# Changing an antibody Fv against PTS sugar transporter subunit IIA

The target was PTS sugar transporter subunit IIA from a Spirochaetaceae bacterium.

Target sequence: MHQGFFAPGSVVWDLAGRNKYEAIRDTIHGTTTFRSIPGLDLQEFTREVIAREEEQSTGFGRGIAIAHGRTPQVPTSEIALGVSRGGIDFQAFDGRPVHLLFVVASHPDRQIDYLRILSSLATLARSELFRQDLLACLCPEEVERKVSSAFNGVLQRSYAL

Starting Fv, numbered sequentially along each chain: VH: EVQLQESGPSLVKPSQTLSLTCSVTGDSLSSGIWNWIRKFPGNKLEYMGYIRYSGRTYYNPSLESRISITRDTSKNQYYLQLNSVTTEDTATYFCARKLGPFMLAYWGQGTTLTVSS VL: QAVVTQESALTTSPGETVTLTCRSSTGPGLLLILANWVQEKPDHLFTGLIGGMLDRIPGVPARFSGSLIGDKAALTITGAQTEDEAIYFCALDLGDHIVFGGGTKLTVL

The two are predicted to dock like this:
């Protein structure tokens, strides 16, 4: 059974952070996605994601960032979403603010699965209409439903190829 | 504007150690992933490895016993050391910098090394 | 051990549209995020063209575009120019490691 990403509690809407590091921390600590994982040290995981962001921005352009931390403390990959309607500067290569911050945790031994998740997120987030639809949502539950349905569909197709 | 420039010897004898420098201008080594790539005669490119701003490295497994990548942030330079070279290491060596995730954007001009007795 | 396969050579004429392709042994599902296109002009002049999410790297002329066509990544040059005569490498950026294709020599007339 594929458990489906973006279950209830997986979205922070609307991020209040003033910079990309606060946004990352708030997305990790503000979702049950990461808080509910037995044995995950949230402070250590947050430090790892921030350290990777300091080394190179994860702003992909088009209003998207996909921040990532590797940890053996997750048995499978996990994804949370932080939404900022006002945008956060991630120093993305196209100079645009980030409105959709995805934070991914992955096990070091599951690199190919992580890359498929990343590719599926990129496929979704390239659609300006989809990004606008998410930003027009009125509550995090609406965001969760829309992103869950769309993402899990794209992800399933990536495995069939 | 970011610029990368390789420097080092043009000729090295077999069994010696190759040492190359990449000098960076227009940006700081305080962030990013800093790469070494080489091009063999016959237009084959080989990824050699990187050093991150933090000092963390990755090396191509085929080179791991011989390669070292280091940096000096105060000089805004990073370095390639390749031990025990053979004639098969004759190539043009490039430093390169990614621009954002998965964007191999900026390359140096390359420096050609010949390994010959 | 990913293997990247490209055409060895293609010929076009000024003003024509030409498409170069790149296939990965890892299959097509990852090409959107991983495929890069790099141009080498004479005297080892390397320039990144297309990167993650098949976006054009800033400063690259608009005639260069990246896409997915069937099971391949593609580089299309719309309205080729004589200065586009070069070797074009497809590269898969796997995060830590990068795998290069053998390059496509593009001749413009």
């Amino acid at each position: 059974m594929h458990q489906g990403f973006f279950a209830p509690g997986s979205v922070v809407w609307d991020l209040a952070g003033r910079n990309k590091y606060e946004a990352i921390r708030d997305t990790i600590h503000g979702t049950t996605t990461f808080r509910s994982i037995p044995g995950l040290d949230l402070q250590e995981f947050t430090r790892e994601v921030i350290a990777r962001e300091e080394e190179q921005s994860t702003g992909f352009g088009r209003g998207i960032a996909i921040a990532h931390g590797r940890t053996p403390q997750v048995p499978t990959s996990e994804i949370a979403l932080g939404v900022s309607r006002g945008g956060i500067d991630f120093q993305a290569f196209d100079g645009r603010p980030v409105h959709l911050l995805f934070v991914v945790a992955s096990h070091p031994d599951r690199q190919i699965d992580y890359l498929r998740i990343l590719s599926s997120l990129a496929t979704l987030a390239r659609s300006e209409l989809f990004r606008q639809d998410l930003l027009a949502c009125l509550c995090p539950e609406e965001v969760e439903r829309k992103v869950s349905s769309a993402f899990n569909g794209v992800l399933q197709r990536s495995y069939a190829l | 504007e970011v610029q990368l420039q390789e420097s080092g010897p043009s000729l090295v004898k077999p069994s010696q150690t190759l040492s190359l420098t990449c000098s960076v201008t227009g940006d700081s080594l305080s962030s990013g992933i800093w790469n070494w790539i080489r091009k063999f005669p016959g237009n084959k490119l080989e990824y050699m490895g990187y050093i991150r701003y933090s000092g963390r490295t990755y090396y191509n497994p085929s080179l791991e016993s011989r390669i070292s990548i280091t940096r000096d942030t105060s000089k805004n330079q990073y370095y390639l050391q390749l031990n025990s070279v053979t004639t098969e290491d004759t190539a043009t060596y490039f430093c390169a910098r990614k621009l954002g995730p998965f964007m191999l954007a900026y390359w140096g001009q390359g420096t050609t090394l010949t390994v010959s007795s | 051990q990913a293997v990247v396969t490209q055409e060895s050579a293609l010929t076009t004429s000024p003003g024509e549209t030409v498409t170069l392709t790149c296939r990965s042994s890892t299959g097509p599902g990852l090409l959107l995020i991983l495929a890069n296109w790099v141009q080498e002009k004479p005297d080892h002049l390397f320039t990144g063209l297309i990167g993650g999410m098949l976006d054009r790297i800033p400063g690259v002329p608009a005639r260069f575009s990246g896409s997915l066509i069937g099971d391949k990544a593609a580089l299309t040059i719309t309205g080729a120019q004589t200065e586009d005569e070069a070797i074009y490498f497809c590269a898969l950026d796997l995060g830590d490691h990068i795998v290069f294709g053998g390059g496509t020599k593009l001749t413009v007339l």

All structures and outcomes here are computed predictions, and none was measured in the lab.

## Round 1: VH F102V + VL P58F

VH F102, in CDR-H3, rested against target F60 and L118, while VL P58, in CDR-L2, lay against target F93. With valine and phenylalanine in their places, computed binding fell sharply below that of the starting design, which remained the parent.

No reliable pose emerged. Valine may have been too short for the hydrophobic patch, or phenylalanine too bulky beside target F93.

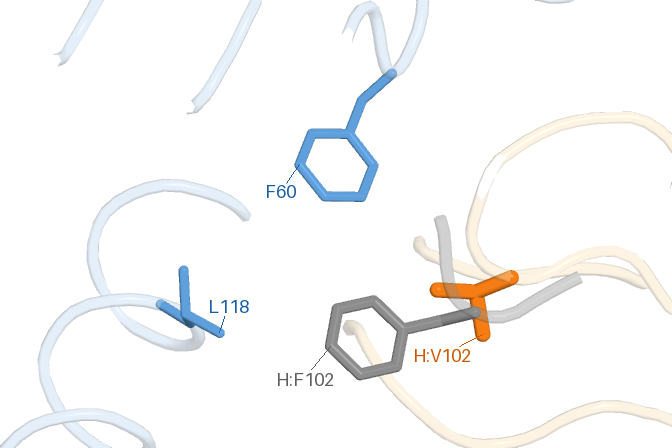
VH F102V beside target F60 and L118, with the old side chain gray, the new one orange and target residues blue. Throughout, dashed lines are the polar contacts of just the one model drawn; the text counts only contacts that most of the models share.

## Round 2: VH R52E

VH R52, in CDR-H2, formed a salt bridge with target E55 but also sat near the like charge of target R52. Reversing its charge sent computed binding far down.

The variant could not be placed with confidence. Losing the bridge and facing target E55 with another acid probably outweighed any relief from repulsion.

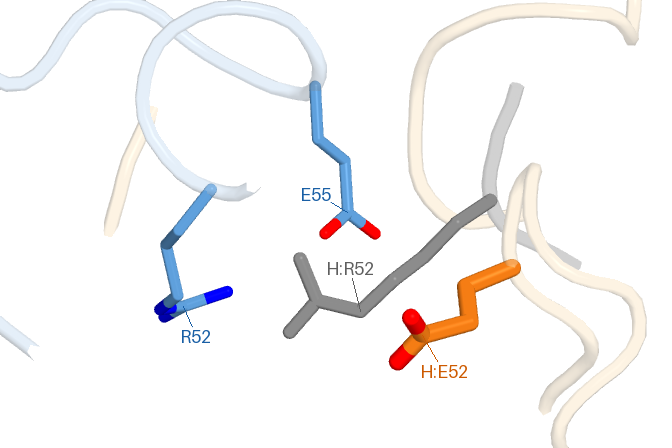
VH R52E with target R52 and E55.

## Round 3: VL M53Y + VL D55V

In CDR-L2, VL M53 touched target F60 and A122, and VL D55 paired with target R62 while contacting F93. Substituting tyrosine and valine lowered computed binding greatly.

There was no dependable pose to inspect. A rigid ring may not fit where flexible methionine did, and valine cannot form a salt bridge, so either change could have been responsible.

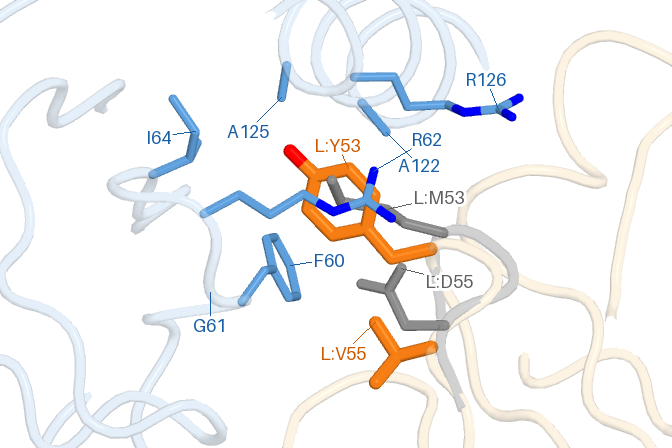
VL M53Y + VL D55V among target residues including F60, R62 and A122.

## Round 4: VH S54R + VL P28A

VH S54, in CDR-H2, hydrogen-bonded to target E55, whereas VL P28, in CDR-L1, had no lasting target contact. Computed binding went up with arginine and alanine, and both entered the parent.

VH R54 reached target E54 and formed a salt bridge. A long, positive side chain plausibly suited this acidic spot, but removing the proline might also have helped by relaxing CDR-L1.

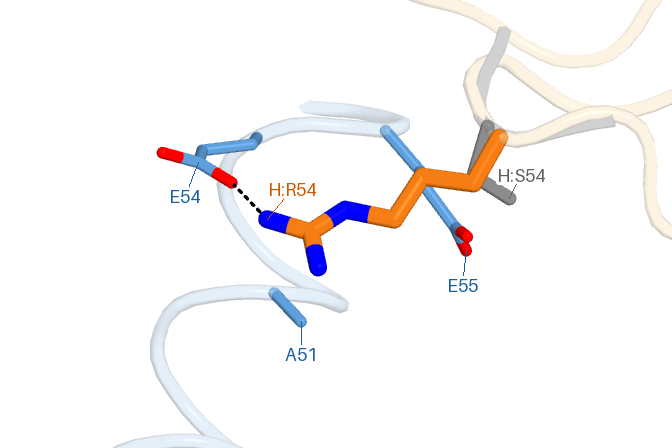
VH S54R near target A51, E54 and E55.

## Round 5: VH F102M + VL L54Y

Methionine replaced the VH F102 ring that met target F60 and L118, and tyrosine replaced VL L54, a CDR-L2 residue that only grazed target R126. Computed binding dropped steeply.

The complex had no trustworthy pose. Together with round 1, this suggested that the patch prefers an aromatic ring, although VH F102 was not changed alone in either round.

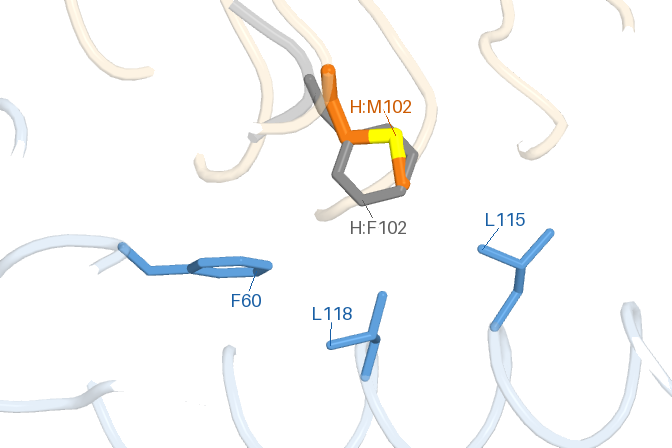
VH F102M against target F60, L115 and L118.

## Round 6: VL L94I + VL G95E

In CDR-L3, VL L94 brushed target Q111 and L115, and VL G95 made no consistent contact. Changing them to isoleucine and glutamate raised computed binding, and this variant became the parent.

VL I94 still only skimmed the same residues, but VL E95 formed salt bridges with target R52 and R70. Bringing an acid to these arginines was the likelier source of the gain, though the changes were not tried separately.

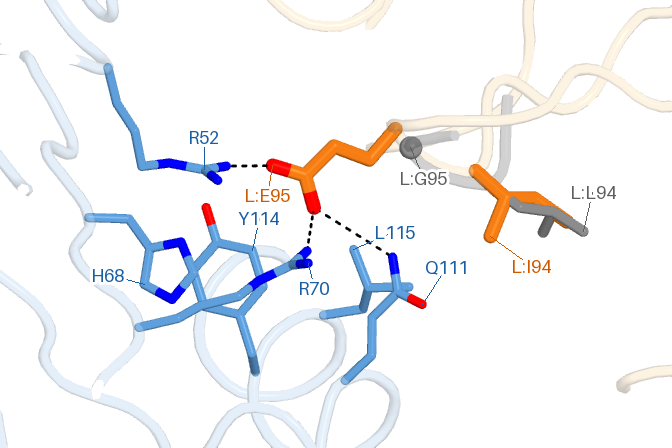
VL L94I + VL G95E with target residues including R52, R70, Q111 and L115.

## Round 7: VH G100D + VL L32F

VH G100, in CDR-H3, made a backbone hydrogen bond to target Q56. VL L32, in CDR-L1, lay along a target helix at A122, T123 and R126. With aspartate and phenylalanine, computed binding went down a long way.

No convincing pose was found. The heavy-chain loop may need glycine's flexibility, or the larger ring may have crowded the helix.

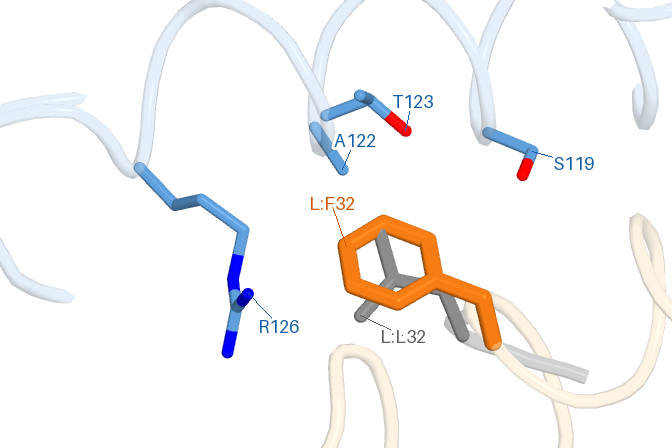
VL L32F, overlaid on the parent's pose, near target S119, A122, T123 and R126.

## Round 8: VH R54S

VH R54, which bridged to target E54, reverted to serine. Computed binding stayed about level, and the parent kept arginine.

Serine recovered its hydrogen bond to target E55. Elsewhere, VH Y53 lost contact with target E55, VH G100 lost its bond to target Q56, and VH R56 approached the like charge of target R52. Either polar side chain seemed acceptable here, which cast doubt on the salt bridge as the explanation for round 4.

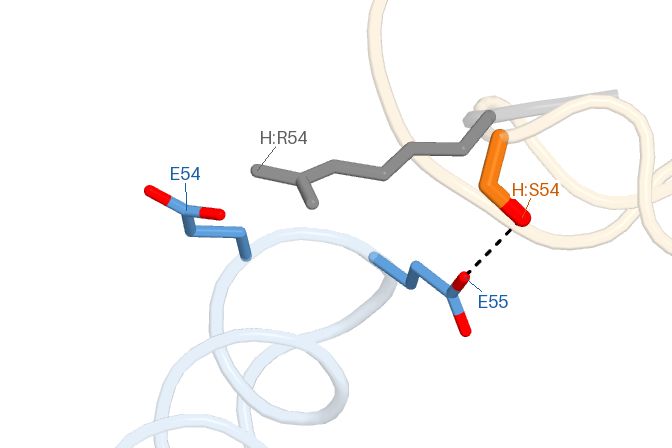
VH R54S beside target E54 and E55.

## Round 9: VH R52K + VL P58V

Lysine took over from VH R52, the salt-bridge partner of target E55, and valine from VL P58, which leaned on target F93. Computed binding declined.

Lysine preserved the bridge, but valine hardly reached target F93, and VL L30 lost contact with target R116. Looser packing may explain the decline, though lysine could also have been an imperfect substitute for arginine.

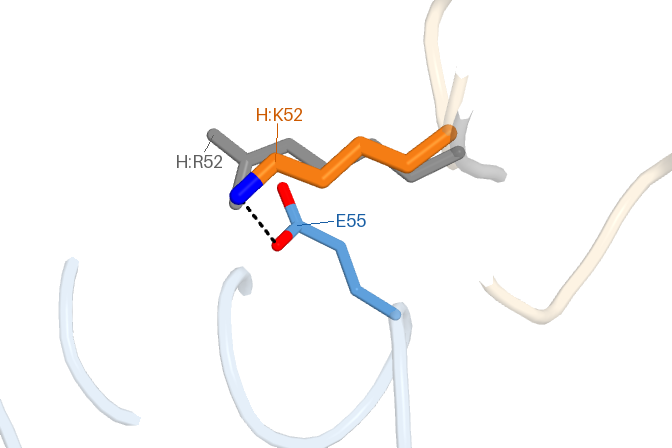
VH R52K next to target E55.

## Round 10: VH G100L

VH G100, whose backbone bonded to target Q56, was given a leucine side chain. The result was a large fall in computed binding.

Leucine touched target F60 and F93, but its neighbors rearranged. The bond to target Q56 passed to VH L99, VH P101 left target T58, and VL L30 and M53 lost target R116 and R126, respectively. The added hydrophobic contact apparently did not repay disturbing a loop shaped around glycine.

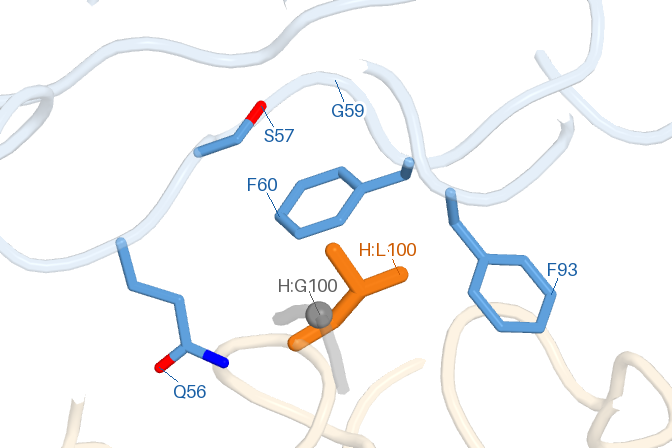
VH G100L among target Q56, S57, G59, F60 and F93.

## Round 11: VH M103L + VL I33Q

VH M103, in CDR-H3, contacted target F93, and VL I33, in CDR-L1, sat against target F60 and S119. Leucine and glutamine took computed binding far below the parent's.

The pose shifted. Leucine had no stable contact, glutamine hydrogen-bonded to target T123, and VH F102 moved from target F60 and L118 to F93. New polar bonds probably could not compensate for disrupting the hydrophobic center.

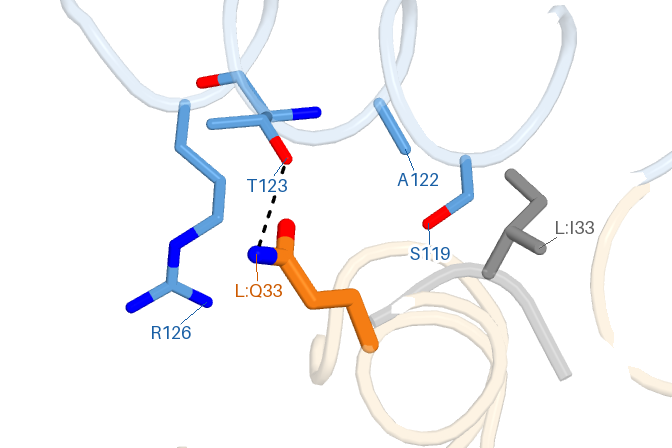
VL I33Q near target S119, A122, T123 and R126, with the parent overlaid on the new pose.

## Round 12: VL I33Y

VL I33, beside target F60 and S119, was next changed alone, to tyrosine. Computed binding went down heavily.

The pose was too uncertain to show contacts. The space likely suited a compact, nonpolar side chain, which would fit the results for both bulky tyrosine and polar glutamine.

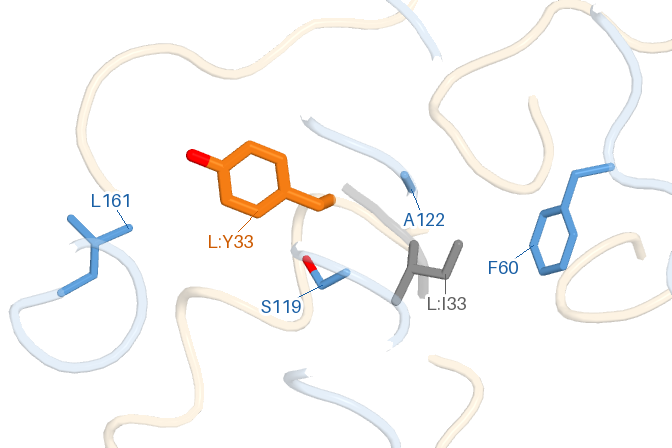
VL I33Y, overlaid on the parent's pose, with target F60, S119, A122 and L161.

## Round 13: VH P101M + VL D55G

VH P101, in CDR-H3, nestled along the target loop from S57 to F60, while VL D55 engaged target R62 and F93. Computed binding plunged with methionine and glycine.

Methionine retained only target F60, and glycine made no persistent contact. Both the close fit to the loop and the salt bridge were gone, and either loss could have been costly.

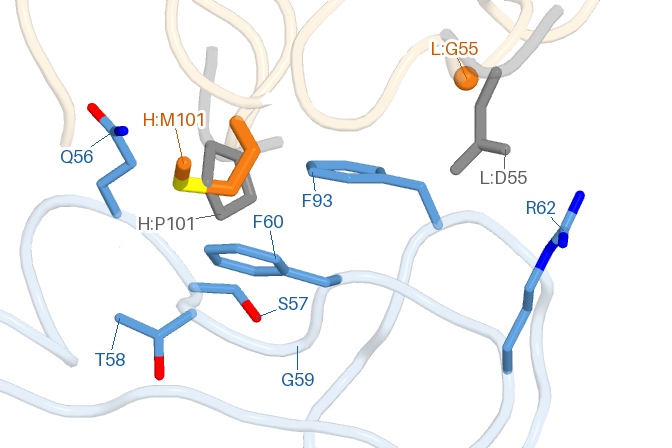
VH P101M + VL D55G with target Q56 through F60, R62 and F93.

## Round 14: VH L29R

VH L29, in CDR-H1, had no regular contact with the target. Computed binding rose when it became arginine, and the change joined the parent.

Arginine did not engage the target either, while VH Y53 lost its contact with target E55 and VH G100 its bond to target Q56. The contacts did not explain this gain.

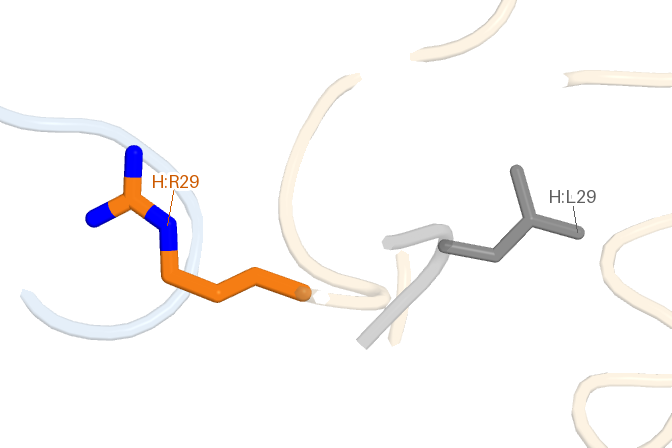
VH L29R, with the parent overlaid on the new pose and no target residue close enough to draw.

## Round 15: VH L99D

VH L99, in CDR-H3, pressed against target F93. Aspartate there drove computed binding sharply down.

The new side chain left target F93 and only grazed Q56, and VL M53 lost contact with target R62 and I64. A short, charged group was probably a poor replacement for leucine against an aromatic ring.

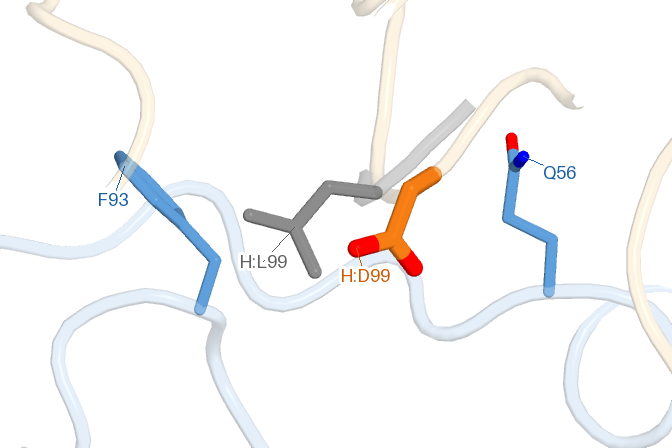
VH L99D with target Q56 and F93.

## Round 16: VH R54S + VL L32D

Serine again replaced VH R54, next to target E54 and E55, and aspartate replaced VL L32, which covered target A122, T123 and R126. Computed binding fell by a wide margin.

Serine bonded to target E55, while aspartate gained hydrogen bonds to target S119 and T123 and a salt bridge with R126. VL M53 lost target I64 and R126. Because VH R54S had made little difference in an earlier parent, suspicion fell on aspartate, whose new bonds may not have covered the cost of shedding water and losing leucine's packing.

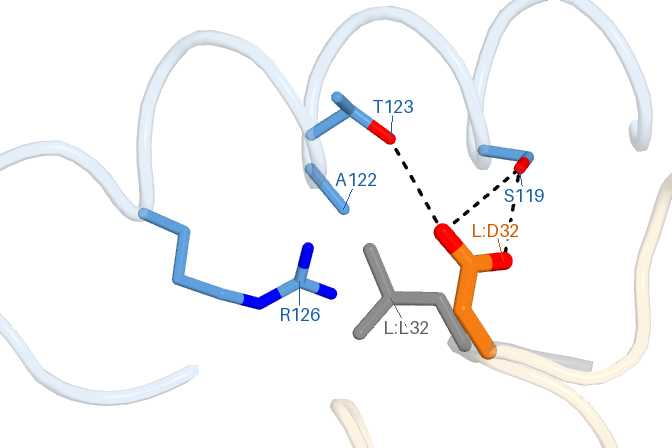
VL L32D beside target S119, A122, T123 and R126.

## Round 17: VL D55Y

VL D55, which bridged to target R62 and touched F93, became tyrosine. Computed binding went down.

Tyrosine contacted both residues and hydrogen-bonded to target R62, but offered no charge to pair with it. The salt bridge to target E55 also passed from VH R52 to VH R54. A preference for an acid at VL 55 would fit this result and the earlier valine and glycine variants.

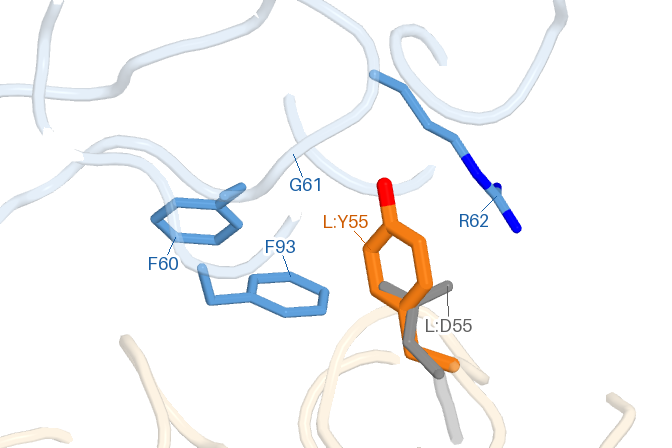
VL D55Y with target F60, G61, R62 and F93.

## The final design

The best design came from round 14 and carried VH L29R + VH S54R + VL P28A + VL L94I + VL G95E. Its computed binding was far above the starting design's, and its interface was predicted with confidence.

Final Fv: VH: EVQLQESGPSLVKPSQTLSLTCSVTGDSRSSGIWNWIRKFPGNKLEYMGYIRYRGRTYYNPSLESRISITRDTSKNQYYLQLNSVTTEDTATYFCARKLGPFMLAYWGQGTTLTVSS VL: QAVVTQESALTTSPGETVTLTCRSSTGAGLLLILANWVQEKPDHLFTGLIGGMLDRIPGVPARFSGSLIGDKAALTITGAQTEDEAIYFCALDIEDHIVFGGGTKLTVL

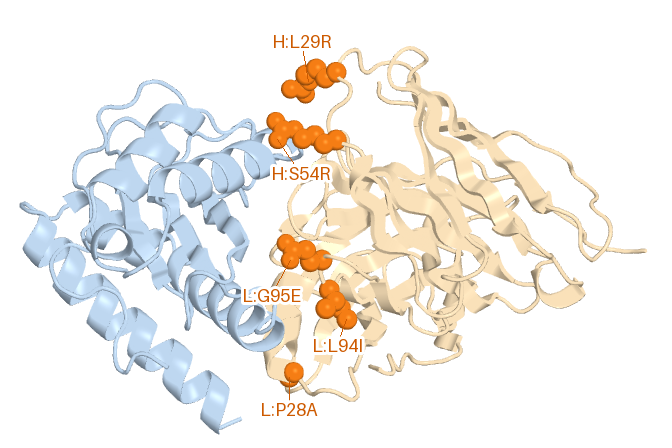
The final complex, with the target pale blue, the binder pale orange and side chains that differ from the start as orange spheres.

## What this target wants from a binder

The predictions favor a hydrophobic center: VH P101 along target S57 to F60, aromatic VH F102 against target F60, L115 and L118, and VH L99, VH M103 and VL P58 around target F93. Aliphatic VL L32 and I33 and flexible VL M53 cover the neighboring helix. Single changes support VH L99, VL I33 and glycine at VH 100; the evidence for the others comes from paired changes.

Around that center, they favor complementary charges: a base at VH 52 for target E55, an acid at VL 55 for target R62, and probably an acid at VL 95. In the final model, VL E95 paired with target R70 and hydrogen-bonded to target H68 and Y114. VH 54 accepted arginine or serine, and arginine at VH 29 helped for no visible reason.

The predictions argue against reversing or removing those paired charges, enlarging VH G100 or VL I33, and putting acids where leucines meet the target. Several variants gained hydrogen bonds or a salt bridge while giving up existing packing, and their computed binding still went down.